Designing a nanobody against a head-tail joining family protein

How does a binder grip a surface where greasy side chains sit among acidic ones? Our target, a head-tail joining family protein, poses this problem across its strands and loops: covering hydrocarbon is favorable, but stripping water from a carboxylate is costly unless it finds another partner. All structures and outcomes here are computed predictions, not laboratory measurements.

The target reads: MSFGKMTAFIDIVEKQLTTDDEGFSIEKDVVIASVRAYREGRHGSEKWANVAVFSTATELFRFRVIPNVTVTTDMKIICGDQEFEITSIENVKGRGMYLEALVQEVTSSG

Our starting nanobody reads: DVQLQESGGGLVQAGGSLRLSCAASGSVYNLLIMGWWRQAPGKEREFVARIANNGDTILADSVKGRFTISIDSAENTLALQMNRLKPEDTAVYYCFAYLGGSYWGQGTQVTVSS

Co-folded model of the target and the binder:
């Protein structure tokens, strides 16, 4: 899986409903999968040439399809100390082995 | 917001062990990830280990089999057990937490002498 620039571990995060001690519904972020992903900036692939004109995405992550997990644009990606919102996600043609997520970094300093 | 306080750093001989701790305080309910990064002089900060709120752990290849990461959820205290330390493990170790934003501790120095 080491093609091109770099690979990194990413955490895929889903917001889930849960119940507090008093029985009220509350929302909680939960890591649902962790995978090694290829990561590239906006100028790194043909994909960017076709999308960059109309998208706020700044980076691309490519990773293998995760068994029993459907990755959606409502989810987030954490890579290192950076958080990303998923702008689009696409199953790369080639027998459905890979997903490409176009993402926009959320710049927050807590 | 979250405050992180590291402890446990110091000077140790090669082959020795240290245990780092990181206490998290503040608004910790939605704490998603806690972990450790390190930075040696003249090098970029590098990933060491992390534990996610689903219980999964990841360790860097360079420390697998020697380091163990754990969390005491009752005290919101992250620990890094470092065994069989090598001089190349010398660095400032930073506690890291993610909770709707990134939080970093001030760092604790680990020095491994040969």

Numbering runs sequentially along each chain, without an antibody scheme. Every mutation is in the nanobody, and each design is compared with the baseline, the best design so far.

We begin in CDR1 with Leu32Phe and Ile33Leu. Leu32 nestles against the target's Val13, Asp29, Val30 and Val31, and Ile33 against its Asp11 and Ile78. The pair is predicted to destabilize the complex severely. No reliable pose emerges; perhaps this patch requires a particular shape as well as hydrophobicity.

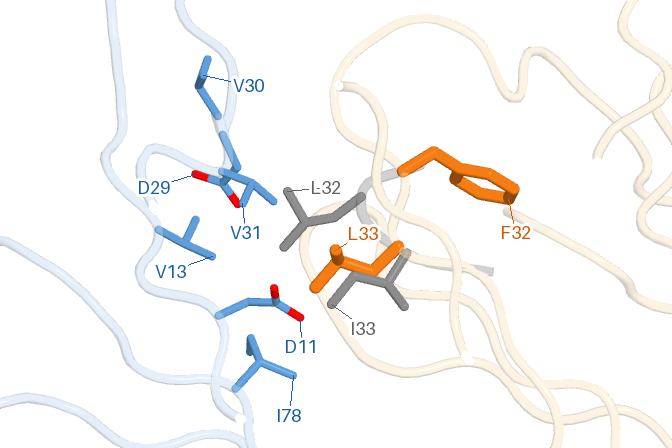
Leu32Phe and Ile33Leu near target Val13, Val31 and Ile78, with old side chains gray, new ones orange and target residues blue. In every panel, a dashed line is a polar contact in that particular model; the text follows the consensus of the predictions, so the two can differ.

Next come Asn54Ile and Tyr103Phe. Asn54, in CDR2, rests on target Val31 and hydrogen bonds to its backbone, while Tyr103, in CDR3, has no lasting contact. This design underperforms in silico. Its placement is uncertain, but an isoleucine side chain cannot hydrogen bond, which may explain the loss.

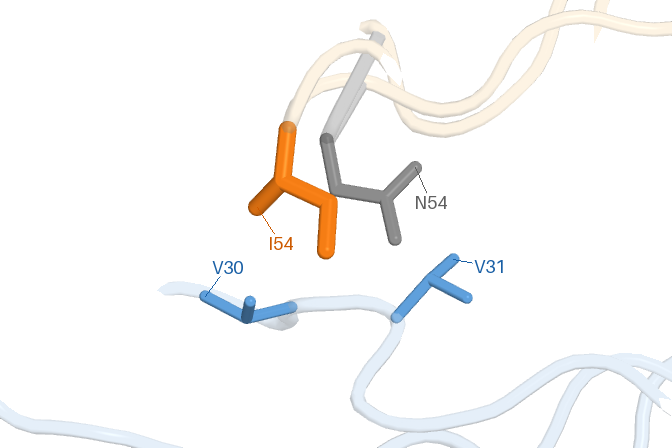
Asn54Ile beside target Val30 and Val31.

Now consider Tyr29Asn and Asn30Asp in CDR1. Both original residues lean on target Lys28, and Tyr29 also on target Ile26. The mutations are predicted to be tolerated, without gain, so the baseline stays. Both replacements merely graze Lys28, suggesting that the old packing matters little. Elsewhere, framework Asp61 gains a salt bridge to target Arg36, possibly offset by the nanobody's positive Lys64 nearby.

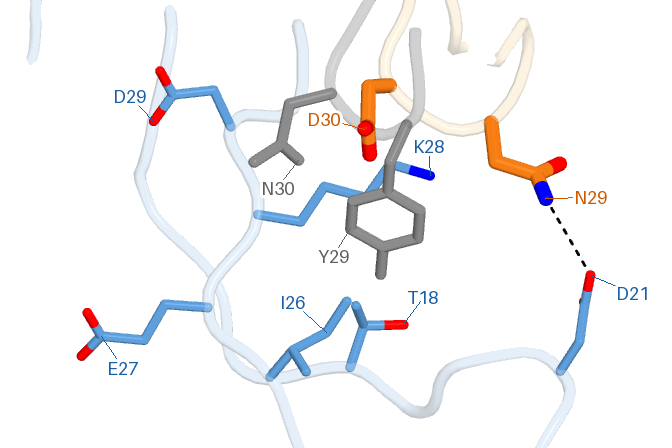
Tyr29Asn and Asn30Asp near target Ile26 and Lys28.

Tyr29Phe and Tyr103Phe each remove a hydroxyl, one from the ring against target Ile26 and Lys28, the other from a ring with no regular partner. The changes are predicted to be harmless but no improvement, and are not kept. Phe29 retains only Ile26, and Phe103 stays unengaged. By inference, Asn54Ile is the likelier source of the earlier setback.

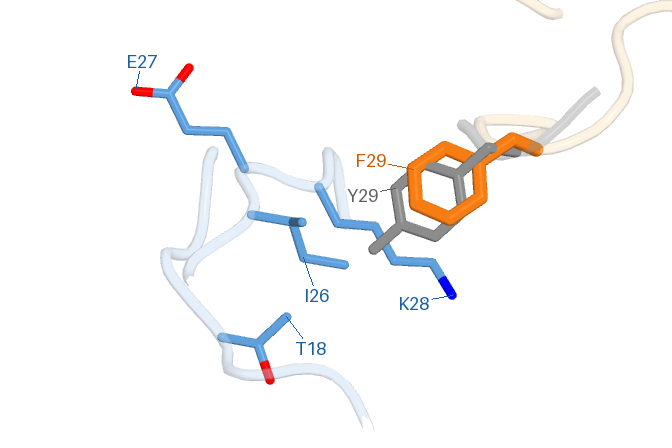
Tyr29Phe beside target Ile26 and Lys28.

Take Ile33Phe with Arg50Leu. Ile33 touches target Asp11 and Ile78; Arg50, in CDR2, forms a salt bridge with that aspartate and a hydrogen bond with target Ser34. Binding is predicted to diminish sharply. There is no dependable pose, though lost charge pairing and added bulk are both plausible causes.

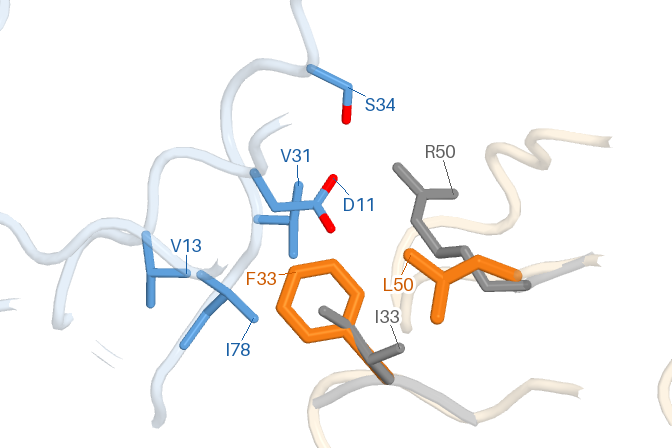
Ile33Phe and Arg50Leu, laid onto the baseline pose, near target Asp11, Ser34 and Ile78.

Leu32Phe now appears with Tyr98Ser. Leu32 sits among the target's valines, while Tyr98, in CDR3, lies against target Ile78 and Glu83 and hydrogen bonds to the latter. The combination is predicted to be very damaging. The nanobody cannot be placed reliably; phenylalanine may crowd the valines, or serine may leave Ile78 uncovered.

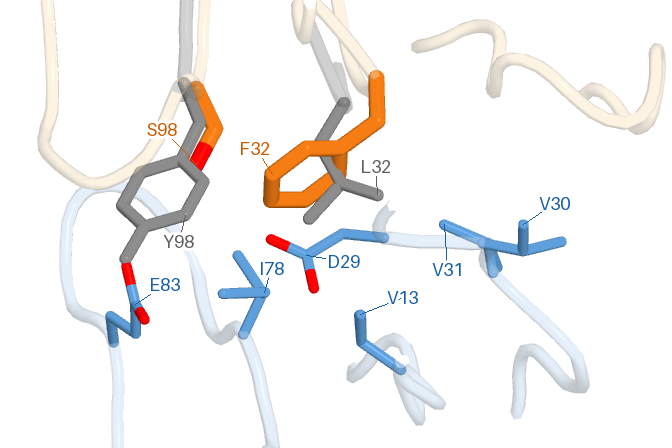
Leu32Phe and Tyr98Ser near target Val13, Val31, Ile78 and Glu83.

Another design combines Tyr29His and Asp56Ser. Tyr29 lies along target Ile26 and Lys28, and Asp56, in CDR2, has no consistent contact. It outperforms the start in silico and becomes the baseline. His29 makes no lasting contact, and Ser56 just brushes target Ser34. Removing a negative charge near an acidic surface might help, but the contacts don't explain the gain.

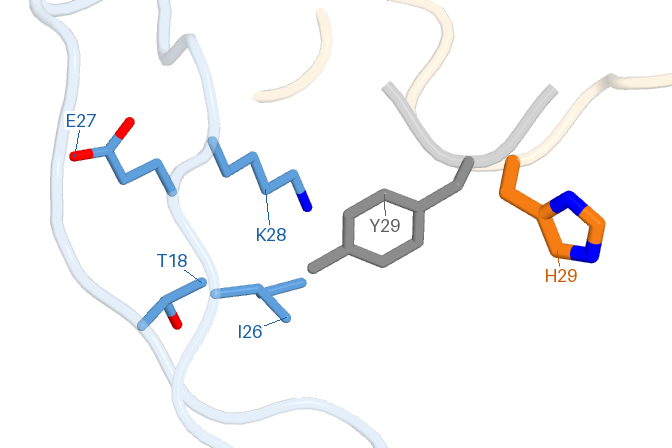
Tyr29His beside target Ile26 and Lys28.

We turn to Ile33Ala and Asn54Leu, replacing the side chain over target Asp11 and Ile78 and the amide bonded to target Val31's backbone. Together they are predicted to be highly harmful. No convincing pose results, possibly because alanine leaves a gap and leucine offers no polar group.

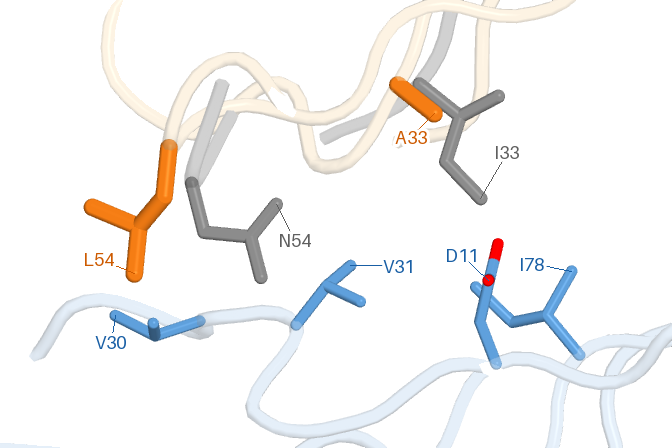
Ile33Ala and Asn54Leu near target Asp11, Val31 and Ile78.

What about Met34Ile and Ser102Lys? Met34, in CDR1, has no steady partner on the target, while Ser102, in CDR3, hydrogen bonds to the backbone of target Asp81. The pair is predicted to stabilize the complex, and both carry forward. Lys102 keeps the backbone bond and also packs against Asp81, Ile34 remains unengaged, and the nanobody's Leu32 now reaches target Ile78. Lysine plausibly suits this acidic loop, although Ile34 could contribute by adjusting CDR1.

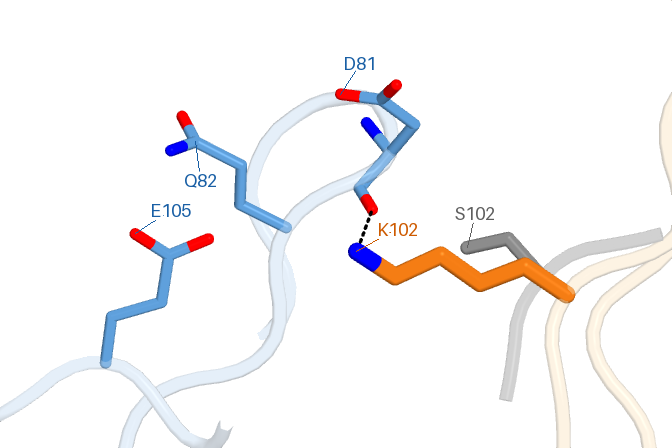
Ser102Lys with target Asp81, Gln82 and Glu105.

Leu32Tyr and Asn54Ile follow. Leu32 contacts the target's valines, Asp29 and Ile78, and Asn54 holds the backbone of its Val31. In silico, the design underperforms by a wide margin. No trustworthy pose remains, consistent with a ring fitting poorly at 32, a missing hydrogen bond at 54, or both.

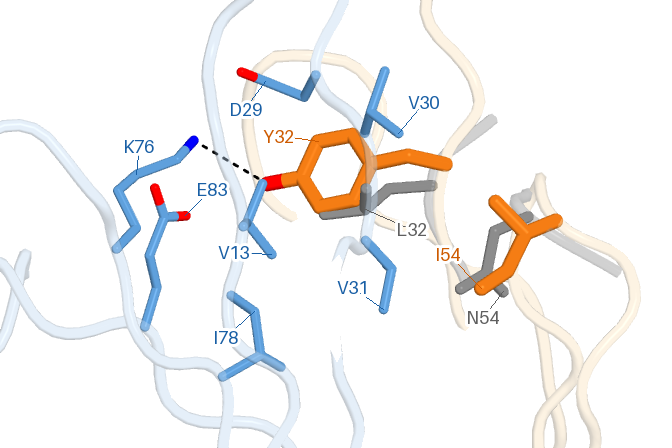
Leu32Tyr and Asn54Ile near target Val13, Val31 and Ile78.

With Leu32His and Tyr98Arg, we change that same leucine and the tyrosine that covers target Ile78 and bonds to target Glu83. These mutations are predicted to diminish binding greatly. The new contacts are unresolved. Arginine could in principle pair with Glu83, but both replacements bring polar groups to a largely greasy patch, a likely penalty.

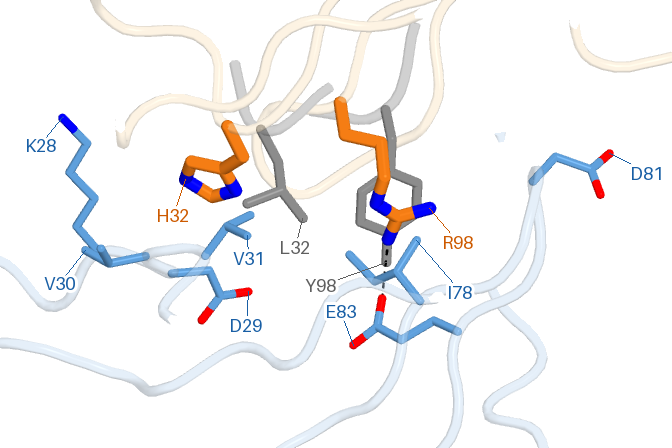
Leu32His and Tyr98Arg near target Val31, Ile78 and Glu83.

Then we have Ile33Lys and Asn53Thr. Ile33 rests on target Asp11 and Ile78, and Asn53, in CDR2, hydrogen bonds to the backbone of target Asp29 and Val31. The predicted effect is strongly destabilizing, with no settled pose. Lysine may be costly to bury even beside Asp11, and threonine may fall short of the strand.

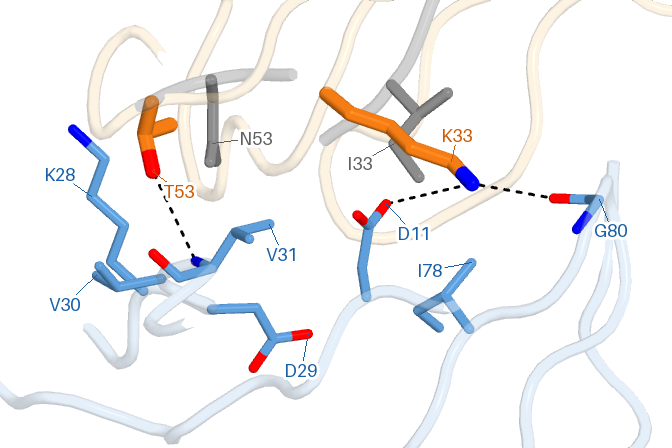
Ile33Lys and Asn53Thr near target Asp11, Asp29, Val31 and Ile78.

Arg50Lys and Ile58Leu both lie in CDR2, where Arg50 engages target Asp11 and Ser34, and Ile58 meets target Phe9. They are predicted to be severely damaging. Yet Lys50 keeps the salt bridge and Leu58 still meets Phe9, while the hydrogen bond to Ser34 passes to the nanobody's Ser56. Arginine's flat guanidinium group or isoleucine's branching may matter, but such similar contacts hardly account for so large a loss.

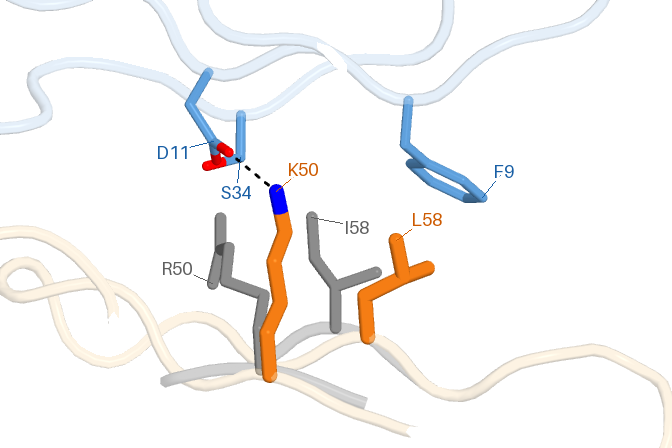
Arg50Lys and Ile58Leu with target Phe9, Asp11 and Ser34.

Now take Val28Ile and Tyr98Leu. Val28, in CDR1, has no persistent contact; Tyr98 touches target Ile78 and hydrogen bonds to target Glu83. The pair is predicted to boost binding and joins the baseline. Ile28 stays unengaged, and Leu98 keeps Ile78 without the Glu83 bond. Meanwhile, Lys102 gains a salt bridge to target Glu105, and Ile33 loses touch with target Asp11. Hydrophobic packing seems sufficient at 98, and the new bridge may help, though neither mutation can be credited alone.

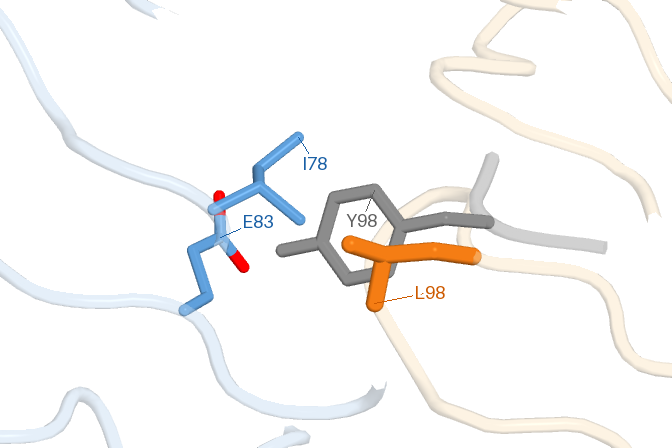
Tyr98Leu beside target Ile78 and Glu83.

Arg50His and Phe96Asn alter the partner of target Asp11 and Ser34, and a CDR3 ring lying against target Asp81. This design underperforms heavily in silico and yields no reliable pose. Histidine, shorter and mostly neutral, is probably a poor partner for Asp11, and asparagine would cover less of the target's loop.

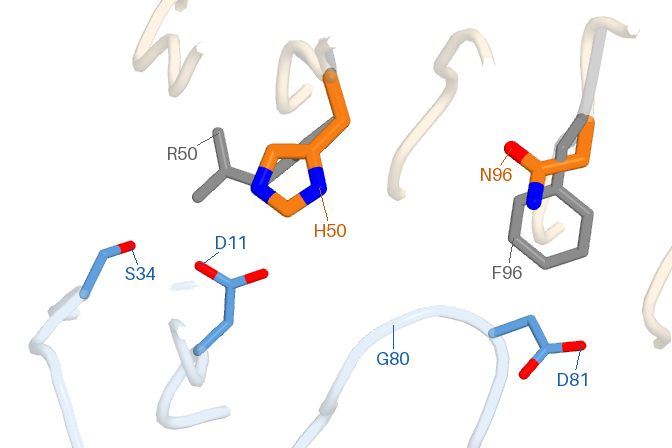
Arg50His and Phe96Asn, laid onto the baseline pose, near target Asp11, Ser34 and Asp81.

Consider Asn53Trp with Lys102Ile. Asn53 bonds to the target backbone at Asp29 and Val31; Lys102 does so at Asp81 and pairs with target Glu105. The mutations are predicted to be very harmful. Placement is again uncertain, but tryptophan may be too bulky for the strand, and isoleucine cannot form a salt bridge.

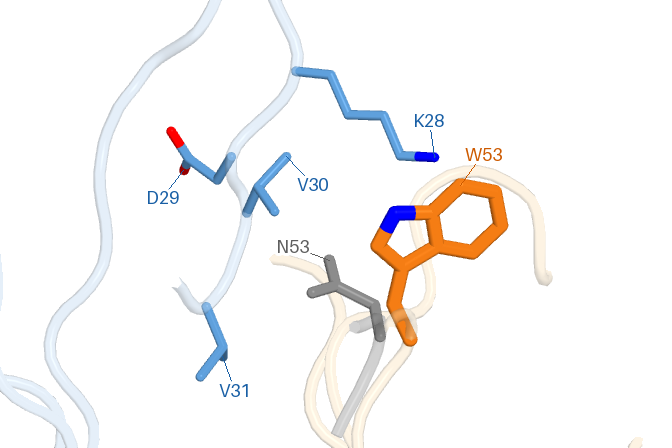
Asn53Trp, laid onto the baseline pose, near target Asp29 and Val31.

The best design therefore carries Val28Ile, Tyr29His, Met34Ile, Asp56Ser, Tyr98Leu and Ser102Lys. It far outperforms the start in silico, and its interface is modelled with moderate confidence.

Its sequence is: DVQLQESGGGLVQAGGSLRLSCAASGSIHNLLIIGWWRQAPGKEREFVARIANNGSTILADSVKGRFTISIDSAENTLALQMNRLKPEDTAVYYCFALLGGKYWGQGTQVTVSS

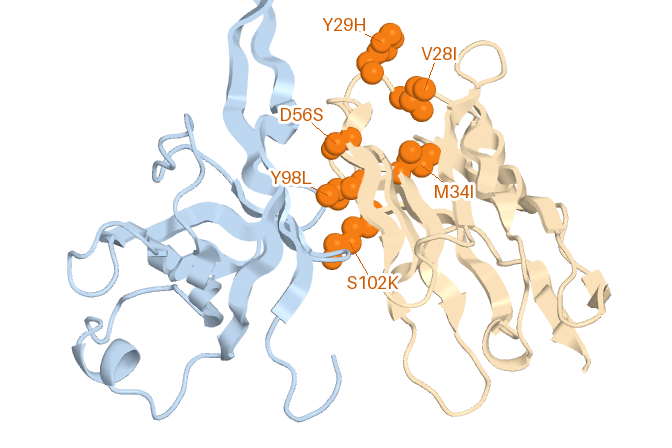
The whole final complex, with the target pale blue, the nanobody pale orange and the mutated side chains as orange spheres.

So what does this target want? The predictions favor aliphatic side chains, Leu32, Ile33 and Leu98, over the patch around target Val13 and Ile78. They favor small amides, Asn53 and Asn54, along the target backbone at Asp29 and Val31, and positive partners for its acids: Arg50 for Asp11 and Lys102 for Glu105. Around these, Ile58 covers target Phe9, while Trp37, Phe96 and Trp104 meet the target's Asp81 loop. Nanobody positions 29 and 30 appear forgiving.

Because mutations come in pairs, the warnings are inferences. The predictions argue against rings at 32, hydrophobic replacements at 54, serine or arginine at 98, and replacing Ile33, Arg50 or Asn53. Even swaps that preserve charge or hydrophobicity deserve caution, since the modelled interface seems to depend on side-chain shape as well.